Minibinder design against a Leucobacter YraN family protein

The target is a YraN family protein from Leucobacter.

Target sequence: MAHNIARDKDSAKPRSLPYAGTVARTKKVARRAQTIGVQGEAIACRYLESLGYNIVERNWRVNAGEIDIIAMQERTAVAVEVKTRSGTGYGPPLEAITYLKALRLRRLLAQWLRTHPERWHSCRVDGIGITLRGNQPPKIEHVEGIS

Starting binder: MKELIEAMKELYERMKEVAERLGDKELAAAAEMVKEAYEILEKFGKGDELMYRLGMRIYELLKAHLEEVIRRN

Modelled complex:
């Protein structure tokens, strides 16, 4: 189920839309940034699956906020924040994760856990940084258990 | 946990007082971060070691920030 989503979702990455003039360039830049985030999340999901995690939610949203990925590692429910960069950007993506963001994610994960009471024994918040490097394999940085 | 939450409430009130006195909007925003954190801990944090550690990190960072603002002024 998660394998099918990971294989199919990234094939939908947008191509540049036809347009004339400056507005097309502006839309292309914004669309490219959105596509980079979608690529990064898909890479993070495939990475987690390669480590034996089961992806149970993507972009889970409630009024209080959203979680990029919820995954199960055995009986541990893991909320994962994904940060993606491309090109020659400086600084590792994981440094943008803060303790307040981690606390917010833990609180949101508690809400998900209440609606899935038989699926988990413990829980954790992780960060994954993805650096896209053109034709090279992406750089993946995984911080298990932000605290 | 009760002790951490009480410390955070005291930090919040102190930060608000200093921010108002100095007209420091950034310190006021930081105070609201402390408040959000302790409200989460009060409502959801009982028995949660991870939330406790995260709360401690937030407390330590923002207490140090307040101390630096006071030192400069």
């Amino acid at each position: 189920m998660a394998h099918n989503i990971a294989r199919d979702k990234d094939s939908a990455k947008p191509r540049s839309l036809p347009y004339a003039g400056t507005v097309a360039r502006t839309k292309k830049v914004a669309r490219r940034a959105q596509t980079i985030g979608v690529q990064g999340e898909a890479i993070a999901c495939r990475y987690l699956e390669s480590l034996g995690y089961n992806i149970v939610e993507r972009n889970w949203r409630v009024n209080a906020g959203e979680i990029d990925i919820i995954a199960m590692q055995e009986r541990t429910a893991v909320a994962v924040e994904v940060k993606t960069r491309s090109g020659t950007g400086y600084g590792p993506p994981l440094e943008a994760i803060t303790y307040l963001k981690a606390l917010r994610l833990r609180r949101l994960l508690a809400q998900w856990l209440r609606t899935h009471p038989e699926r988990w024994h413990s829980c954790r918040v992780d960060g994954i940084g993805i650096t896209l490097r053109g034709n090279q394999p992406p750089k993946i940085e995984h911080v298990e258990g932000i605290s | 946990m009760k002790e951490l939450i009480e410390a955070m409430k005291e930090l919040y009130e102190r930060m608000k007082e200093v921010a108002e006195r100095l007209g420091d909007k950034e310190l006021a925003a930081a105070a609201e971060m402390v408040k959000e954190a302790y409200e989460i801990l009060e409502k959801f944090g009982k028995g949660d070691e991870l939330m406790y550690r995260l709360g401690m990190r937030i407390y330590e960072l923002l207490k140090a920030h307040l101390e630096e603002v006071i030192r400069r002024n």

All structures and binding outcomes on this page come from computation, and none has been measured.

1. The first mutant puts phenylalanine in place of the binder's Met33, alanine in place of Asp48 and glutamate in place of Leu61. These residues respectively touch the target's Leu100, form a salt bridge with its Arg106 and rest against its Tyr99. (Throughout, residues numbered up to 73 are the binder's, and higher ones the target's.) The mutant is predicted to fall far short of the starting binder, which remains the working design, meaning the best so far. No reliable pose emerges. Losing a salt bridge and putting charge beside an aromatic ring could both contribute.

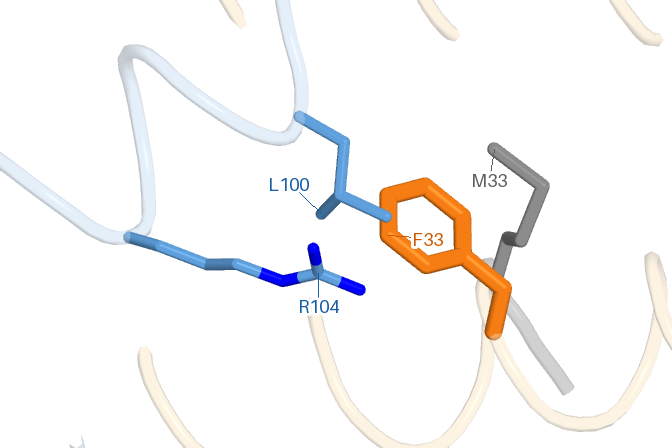
Phenylalanine in place of Met33, overlaid on the earlier pose near Leu100 and Arg104, with old side chains gray, new ones orange and target residues blue. Each close-up shows one of several predicted models, with close polar atoms joined by dashes; some don't hold up in repeat predictions, and the text doesn't count them.

2. Glutamate replaces Asp48, histidine replaces Arg53, which hydrogen-bonds to the target's Ser147, and methionine replaces Leu54, which sits among Tyr99, Ala102, Leu103 and Ser147. In short, the prediction is much worse, and the mutant is dropped. Its placement is uncertain. Position 48 keeps its charge, so side-chain length or the other substitutions may be responsible.

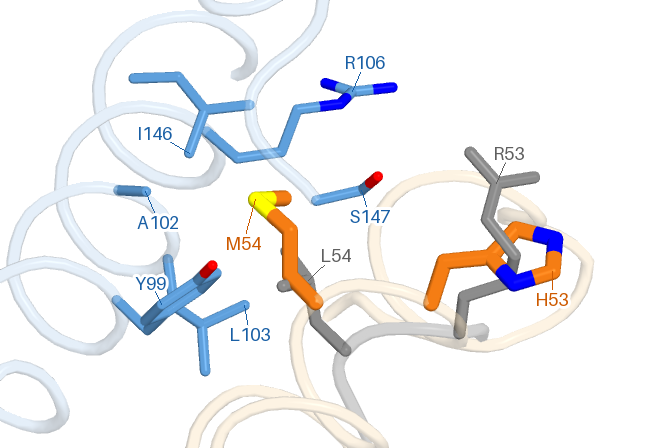
Methionine in place of Leu54 and histidine in place of Arg53, with the target's Tyr99, Leu103 and Ser147.

3. Tryptophan replaces Met51, which lies against the target's Leu103 and Arg106. Glutamine replaces Arg57 and leucine replaces Ile58; both old residues touch Tyr99, and Ile58 also reaches Leu100. With these in place, modelled binding is far weaker, and the working design stands. The complex is not confidently resolved. Tryptophan may be too bulky for a space that a flexible methionine fills.

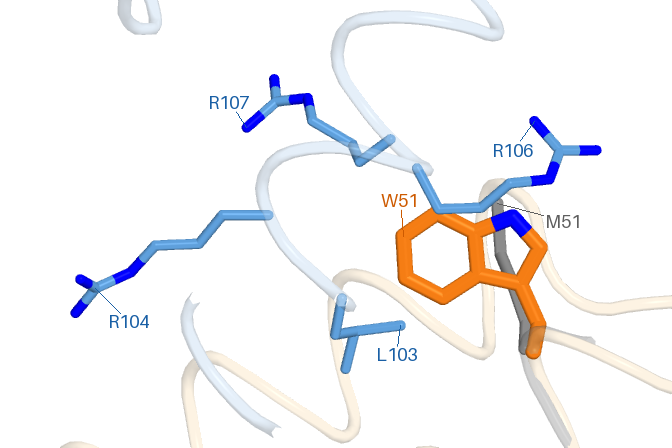
Tryptophan in place of Met51, overlaid on the earlier pose near Leu103 and Arg106.

4. Tyrosine goes in place of Leu41, a neighbor of the target's Leu103, with threonine in place of Arg53 and methionine in place of Leu54, both of which touch Ser147. This mutant is expected to bind far less avidly and is set aside. Without a dependable pose, crowding around Leu103 is only a guess at the cause.

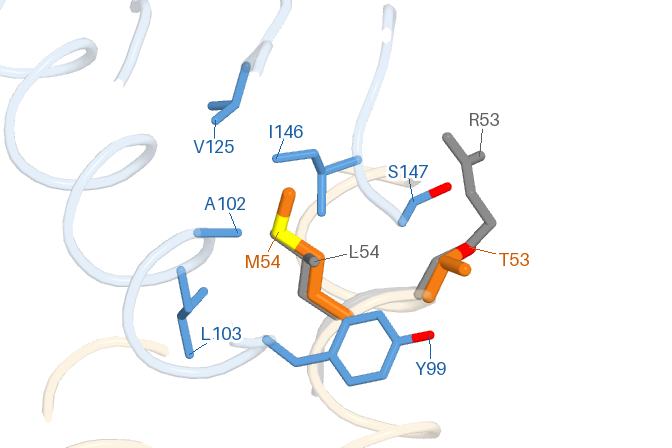
Methionine in place of Leu54 and threonine in place of Arg53, overlaid on the earlier pose near Tyr99, Leu103 and Ser147.

5. Leucine replaces Asp48, the partner of the target's Arg106, and isoleucine replaces Leu54, beside Tyr99 and Leu103. Under these substitutions, predicted binding is much worse, and neither is kept. The binder finds no settled position. Leucine cannot form a salt bridge, which may matter more than the change of shape at 54.

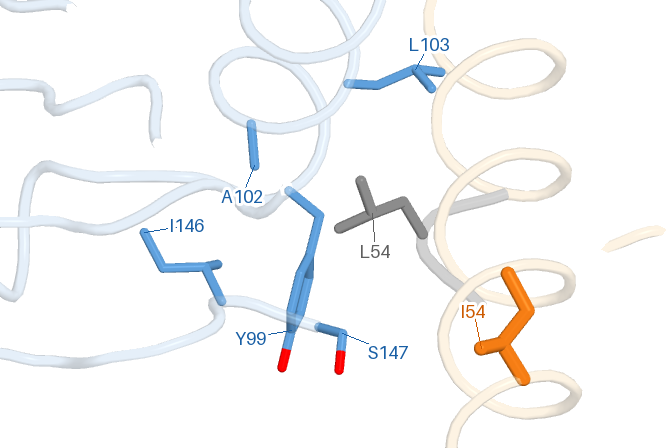
Isoleucine in place of Leu54, overlaid on the earlier pose near Tyr99, Ala102 and Leu103.

6. Glycine replaces Ala37, which only grazes the target's Leu100 and Leu103. Asparagine replaces Asp48, opposite Arg106, and serine replaces Arg57, against Tyr99. The mutant greatly underperforms the working design in the prediction and is discarded. No pose is trustworthy, but each substitution has a possible cost: glycine destabilizes helices, asparagine lacks charge and serine has little reach.

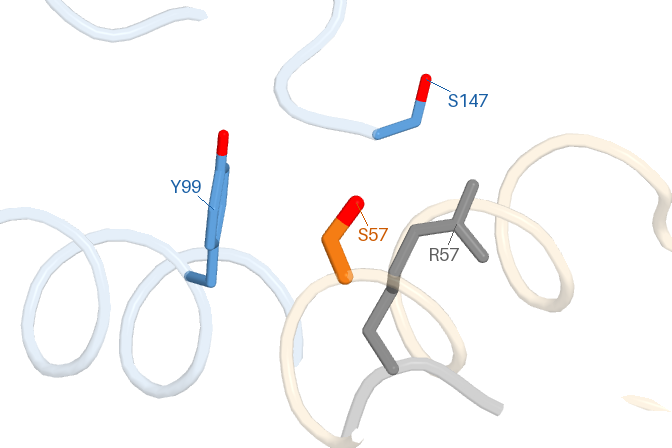
Serine in place of Arg57, with the target's Tyr99 and Ser147.

7. Arginine goes in place of Leu50, which touches the target's Arg106 and Ser147, with methionine in place of Leu54 and isoleucine in place of Arg57, both against Tyr99. In a word, the computed result is worse, so the working design stays. The docking is uncertain, though an arginine so near Arg106 could be repelled.

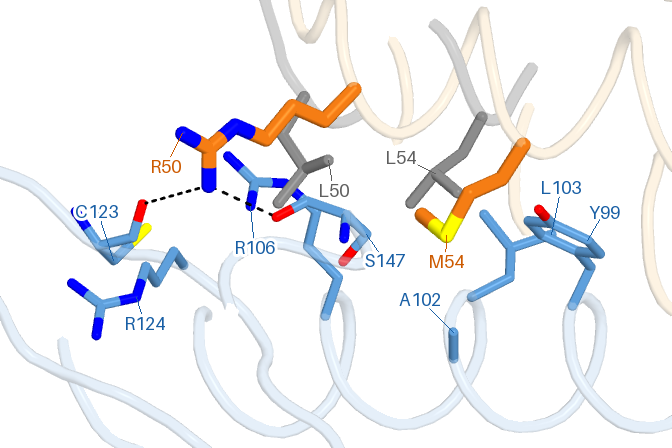
Methionine in place of Leu54 and arginine in place of Leu50, with the target's Tyr99, Leu103 and Arg106.

8. Histidine replaces Asp48, leucine replaces Arg53 and glutamate replaces Arg57. The old residues meet the target's Arg106, Ser147 and Tyr99, respectively. This binder is predicted to hold the target less well and is not kept. It has no convincing pose, perhaps because histidine is a poor partner for arginine and leucine's side chain cannot hydrogen-bond.

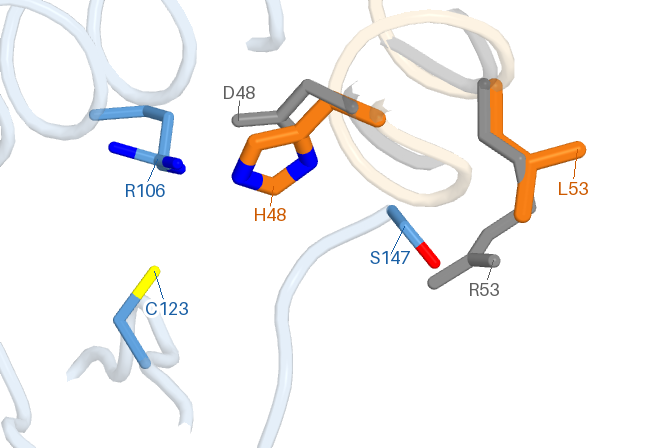
Histidine in place of Asp48 and leucine in place of Arg53, overlaid on the earlier pose near Arg106 and Ser147.

9. Glutamine replaces Glu36, which touches the target's Leu100 and forms a salt bridge with Arg104. Lysine replaces the lightly contacting Ala37, and phenylalanine replaces Leu50, beside Arg106 and Ser147. Expected binding is far less avid, and the mutant is dropped. No clear arrangement results. Removing an acid and adding a base probably suits this arginine-rich target helix poorly.

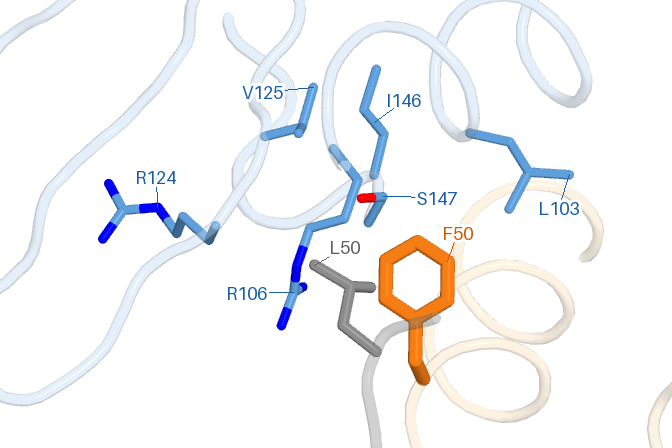
Phenylalanine in place of Leu50, with the target's Arg106, Val125 and Ser147.

10. Glutamate replaces Lys43, which has no consistent target contact. Valine replaces Phe44, against the target's Arg107, and glutamine replaces Leu50, against Arg106 and Ser147. Under these substitutions, predicted binding is far better, and the mutant becomes the working design. Gln50 hydrogen-bonds to the backbone of Val125 and Ile146 and touches Val125 and Gly145. Glu43 rests against Arg107, Val44 meets Arg106 and Arg107, and Glu36 gains a salt bridge to Arg107. An amide can satisfy exposed backbone groups as leucine cannot, and an acid suits nearby arginines better than lysine does. Both plausibly help, though no substitution is tested alone.

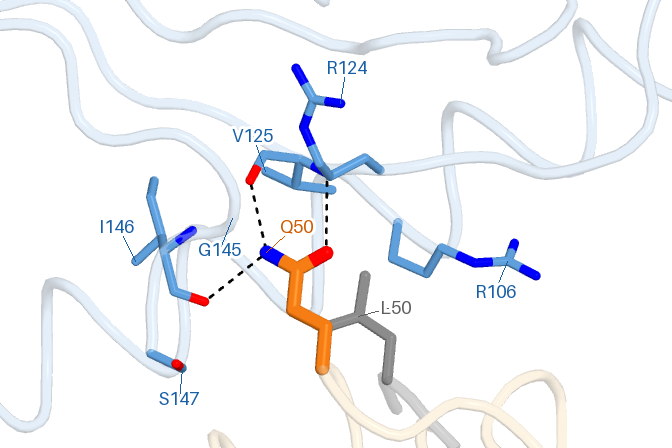
Glutamine in place of Leu50, with the target's Val125, Gly145 and Ile146.

11. Lysine replaces Arg14, which makes no steady contact with the target. Glutamate replaces Met33, which now touches Ala96, Ile97 and Leu100, and leucine replaces Met51, against Leu103 and Arg106. The mutant is computed to fall far below the working design and is discarded. Lys14 stays out of contact, Glu33 keeps only Leu100, and Leu51 only Arg106. Gln50 also loses Val125 and Gly145, suggesting that this combination loosens the interface beyond the substituted positions.

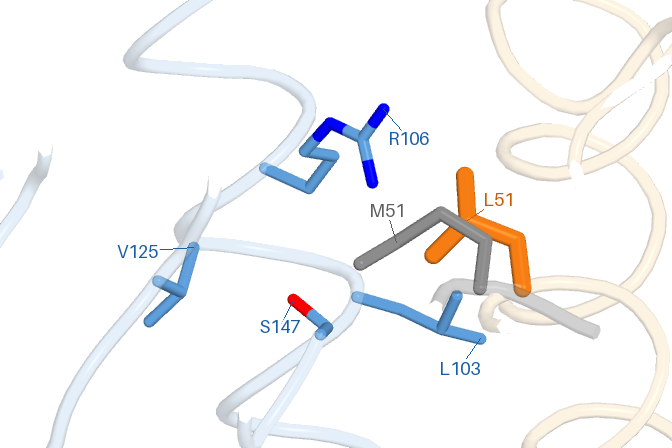
Leucine in place of Met51, with the target's Leu103, Arg106 and Val125.

12. Asparagine replaces Glu43, next to the target's Arg107, and arginine replaces Leu54, now surrounded by Tyr99, Ala102, Leu103, Ile146 and Ser147. The predicted verdict is much worse, leaving the working design unchanged. No firm pose is found. Forcing a charge into a largely nonpolar site is a likely cause, perhaps compounded by losing the acid.

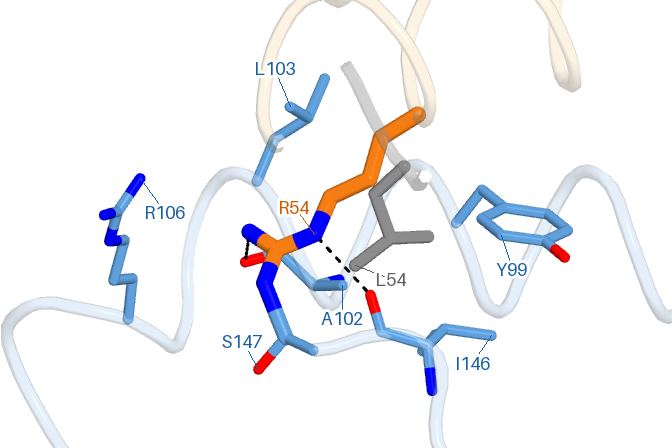
Arginine in place of Leu54, with the target's Tyr99, Leu103 and Ile146.

13. Glutamate replaces both Met33, beside the target's Ala96, Ile97 and Leu100, and Arg53, hydrogen-bonded to Ser147. Aspartate replaces Arg57, against Tyr99. With these in place, modelled binding is far poorer, and the mutant is not kept. The binder adopts a different pose, in which Glu33 touches Lys83 and Pro92 and forms a salt bridge with Arg85, while Glu53 and Asp57 make no lasting contact. Reversing both charges on the binder's third helix may undermine the original pose.

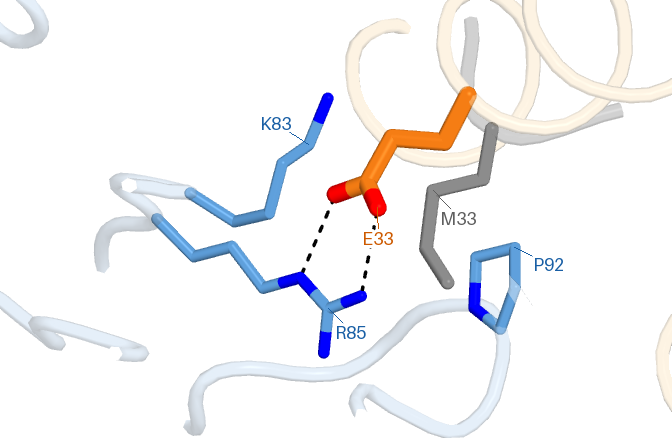
Glutamate in place of Met33 near the target's Lys83, Arg85 and Pro92, with the old binder overlaid on the new pose.

14. Isoleucine replaces Leu54, in its site by the target's Tyr99 and Leu103, and alanine replaces Ile58, which touches Tyr99, Leu100 and Leu103. The mutant is expected to bind much less avidly and is dropped. The pose shifts, with Ile54 keeping only Tyr99 and Leu103, and Ala58 only Leu100. Glu36 loses Leu100 and its bridge to Arg107, while Gln50 picks up Arg106 and His65 meets Pro92. Alanine probably leaves too little bulk to seat the helix.

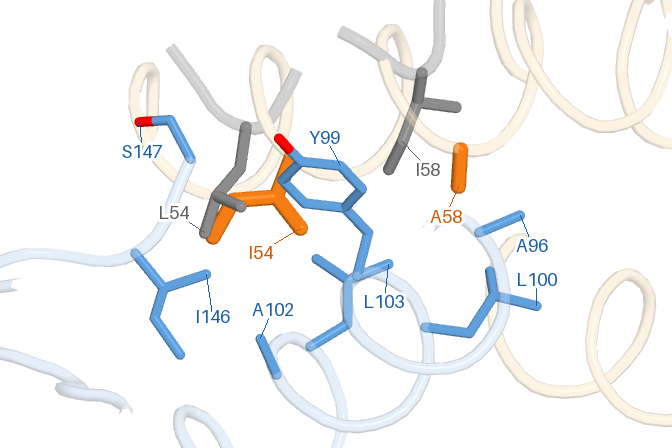
Isoleucine in place of Leu54 and alanine in place of Ile58, with the target's Tyr99, Leu100 and Leu103.

15. Leucine replaces Met51, against the target's Leu103 and Arg106, and isoleucine replaces Leu54, beside Tyr99 and Leu103. Lysine replaces His65, which has no regular target contact. Under these substitutions, predicted binding improves, and this becomes the working design. Leu51 keeps both partners, Ile54 holds Tyr99, Leu103, Ile146 and Ser147, and Lys65 stays out of contact. Leu41 gains Leu103, while Val44 loses Arg107 and Ile58 loses Leu100. These contacts do not clearly explain the gain, but Ile54 evidently fits when Asp48 and Ile58 are retained, unlike in mutants 5 and 14.

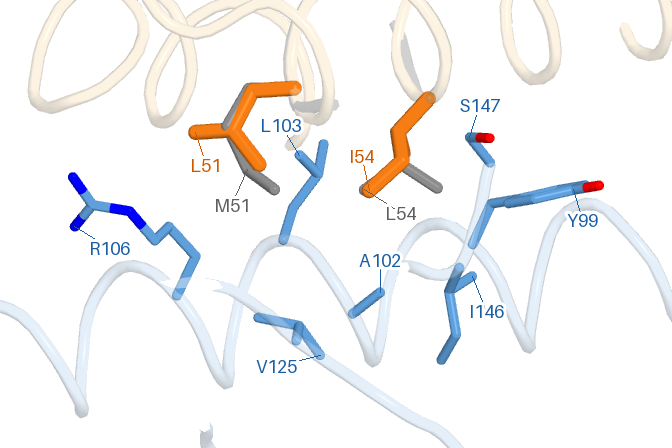
Isoleucine in place of Leu54 and leucine in place of Met51, with the target's Tyr99, Leu103 and Arg106.

16. Glutamate goes in place of Met33, which touches the target's Ala96, Ile97 and Leu100, and methionine returns in place of Leu51, against Leu103 and Arg106. The mutant outperforms the working design in the prediction and succeeds it. Glu33 touches only Leu100, and Met51 keeps both partners. Val44 regains Arg107 and adds a backbone hydrogen bond to Arg106, while Leu41 loses Leu103, and Arg57 and Leu61 lose contact with the target's Glu95. A snugger fit at the arginines may be the reason. Since Glu33 also appears in mutants 11 and 13, its value seems to depend on the accompanying residues.

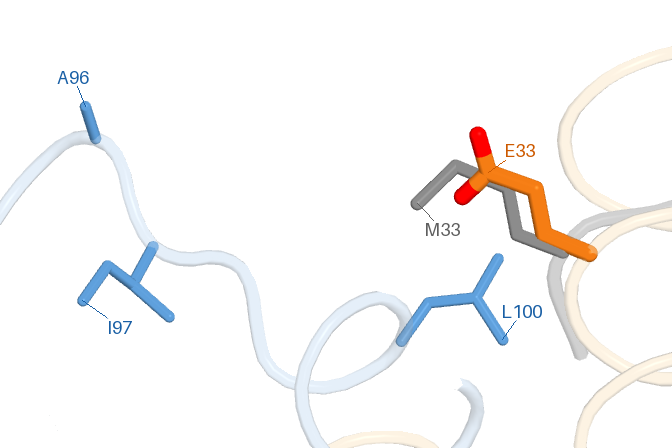
Glutamate in place of Met33, with the target's Ala96, Ile97 and Leu100.

17. Glutamate replaces Gln50, which hydrogen-bonds to the target's backbone at Val125 and Ile146. Asparagine replaces Arg57, against Tyr99, and tyrosine replaces Lys63, which has no steady partner. In brief, the computed outcome is far worse, and the working design stands. Glu50 gives up the backbone bonds and touches Arg106 instead, Asn57 still meets Tyr99, and Tyr63 stays out of contact. Glu43 gains a salt bridge to Arg107, but Glu36 loses its own, and Val44 loses its hydrogen bond. Glutamate resembles glutamine in shape but cannot donate a hydrogen bond, which likely matters here.

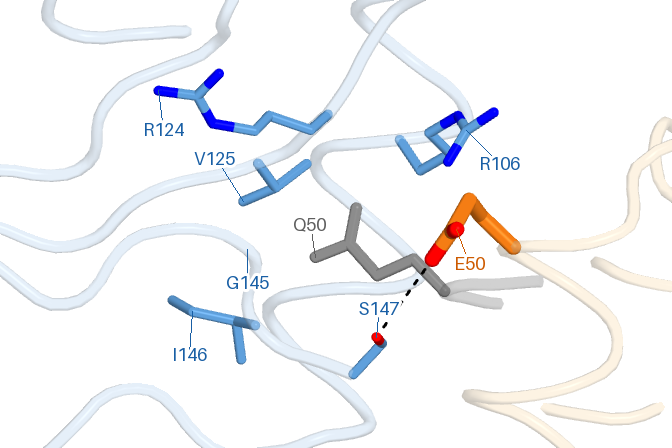
Glutamate in place of Gln50, with the target's Arg106, Val125 and Ile146.

18. Tyrosine replaces Glu33, beside the target's Leu100, and isoleucine replaces Val44, which touches Arg106 and Arg107 and hydrogen-bonds to Arg106 through its backbone. This binder is predicted to hold the target less well and is set aside. Tyr33 still touches Leu100, but Ile44 loses Arg107 and the hydrogen bond. New contacts from Leu41 to Leu103 and Met51 to Val125 apparently do not compensate. The larger side chain at 44 may hold the backbone away from Arg106.

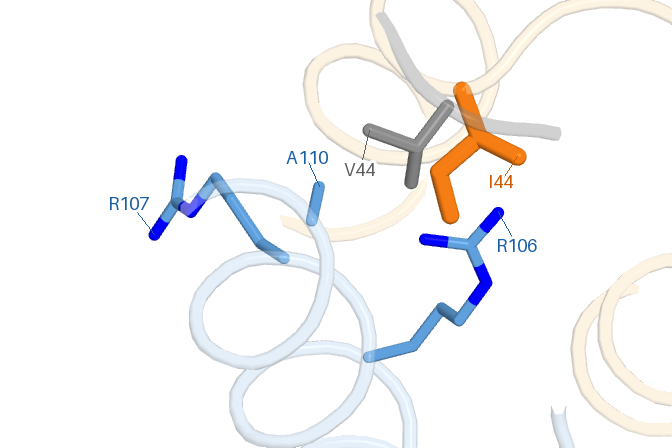
Isoleucine in place of Val44, with the target's Arg106, Arg107 and Ala110.

19. Methionine replaces Glu36, which touches the target's Leu100 and bridges to Arg104 and Arg107. Aspartate replaces Val44, against Arg106 and Arg107, and histidine replaces Arg53, against Ser147. Expected binding is far less avid, and the mutant is dropped. Its pose cannot be assigned reliably. Losing Glu36's salt bridges is a likely cost, which an acid at 44 does not appear to repay.

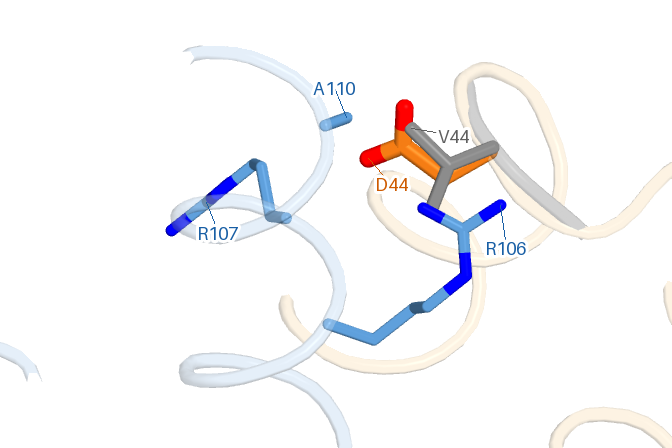
Aspartate in place of Val44, overlaid on the earlier pose near Arg106 and Arg107.

The best design overall is mutant 16, with a confidently modelled interface and far better predicted binding than the start. It carries Glu33, Glu43, Val44, Gln50, Ile54 and Lys65 as its substitutions.

Final binder: MKELIEAMKELYERMKEVAERLGDKELAAAAEEVKEAYEILEEVGKGDEQMYRIGMRIYELLKAKLEEVIRRN

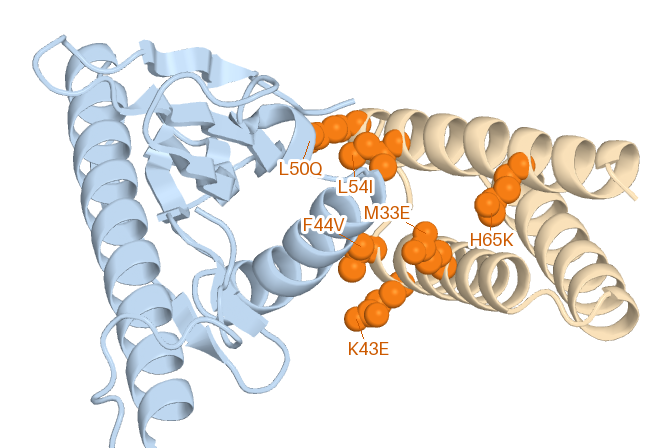
The final complex, with the target pale blue, the binder pale orange and side chains that differ from the start as orange spheres.

The predictions favor a binder that covers the nonpolar patch around the target's Tyr99 and Leu103 with medium-sized hydrophobic side chains: Ile40, Met51, Ile54, Ile58 and Leu61. The binder's Arg57 also lies against Tyr99, and its Arg53 against Ser147. For the target's Arg104, Arg106 and Arg107, they favor acids at binder positions 36, 43 and 48, with a compact valine at 44. At position 50 they favor glutamine, whose amide bonds to the target's backbone at Val125 and Ile146.

The predictions disfavor mutants that replace Glu36 or Asp48, put a charged or aromatic residue at 50, or introduce tryptophan at 51, arginine at 54, alanine at 58 or acids at 53 and 57. Every mutant combines substitutions, so these preferences are inferences, and choices such as Glu33, Leu51 and Ile54 are best judged together with the residues that accompany them.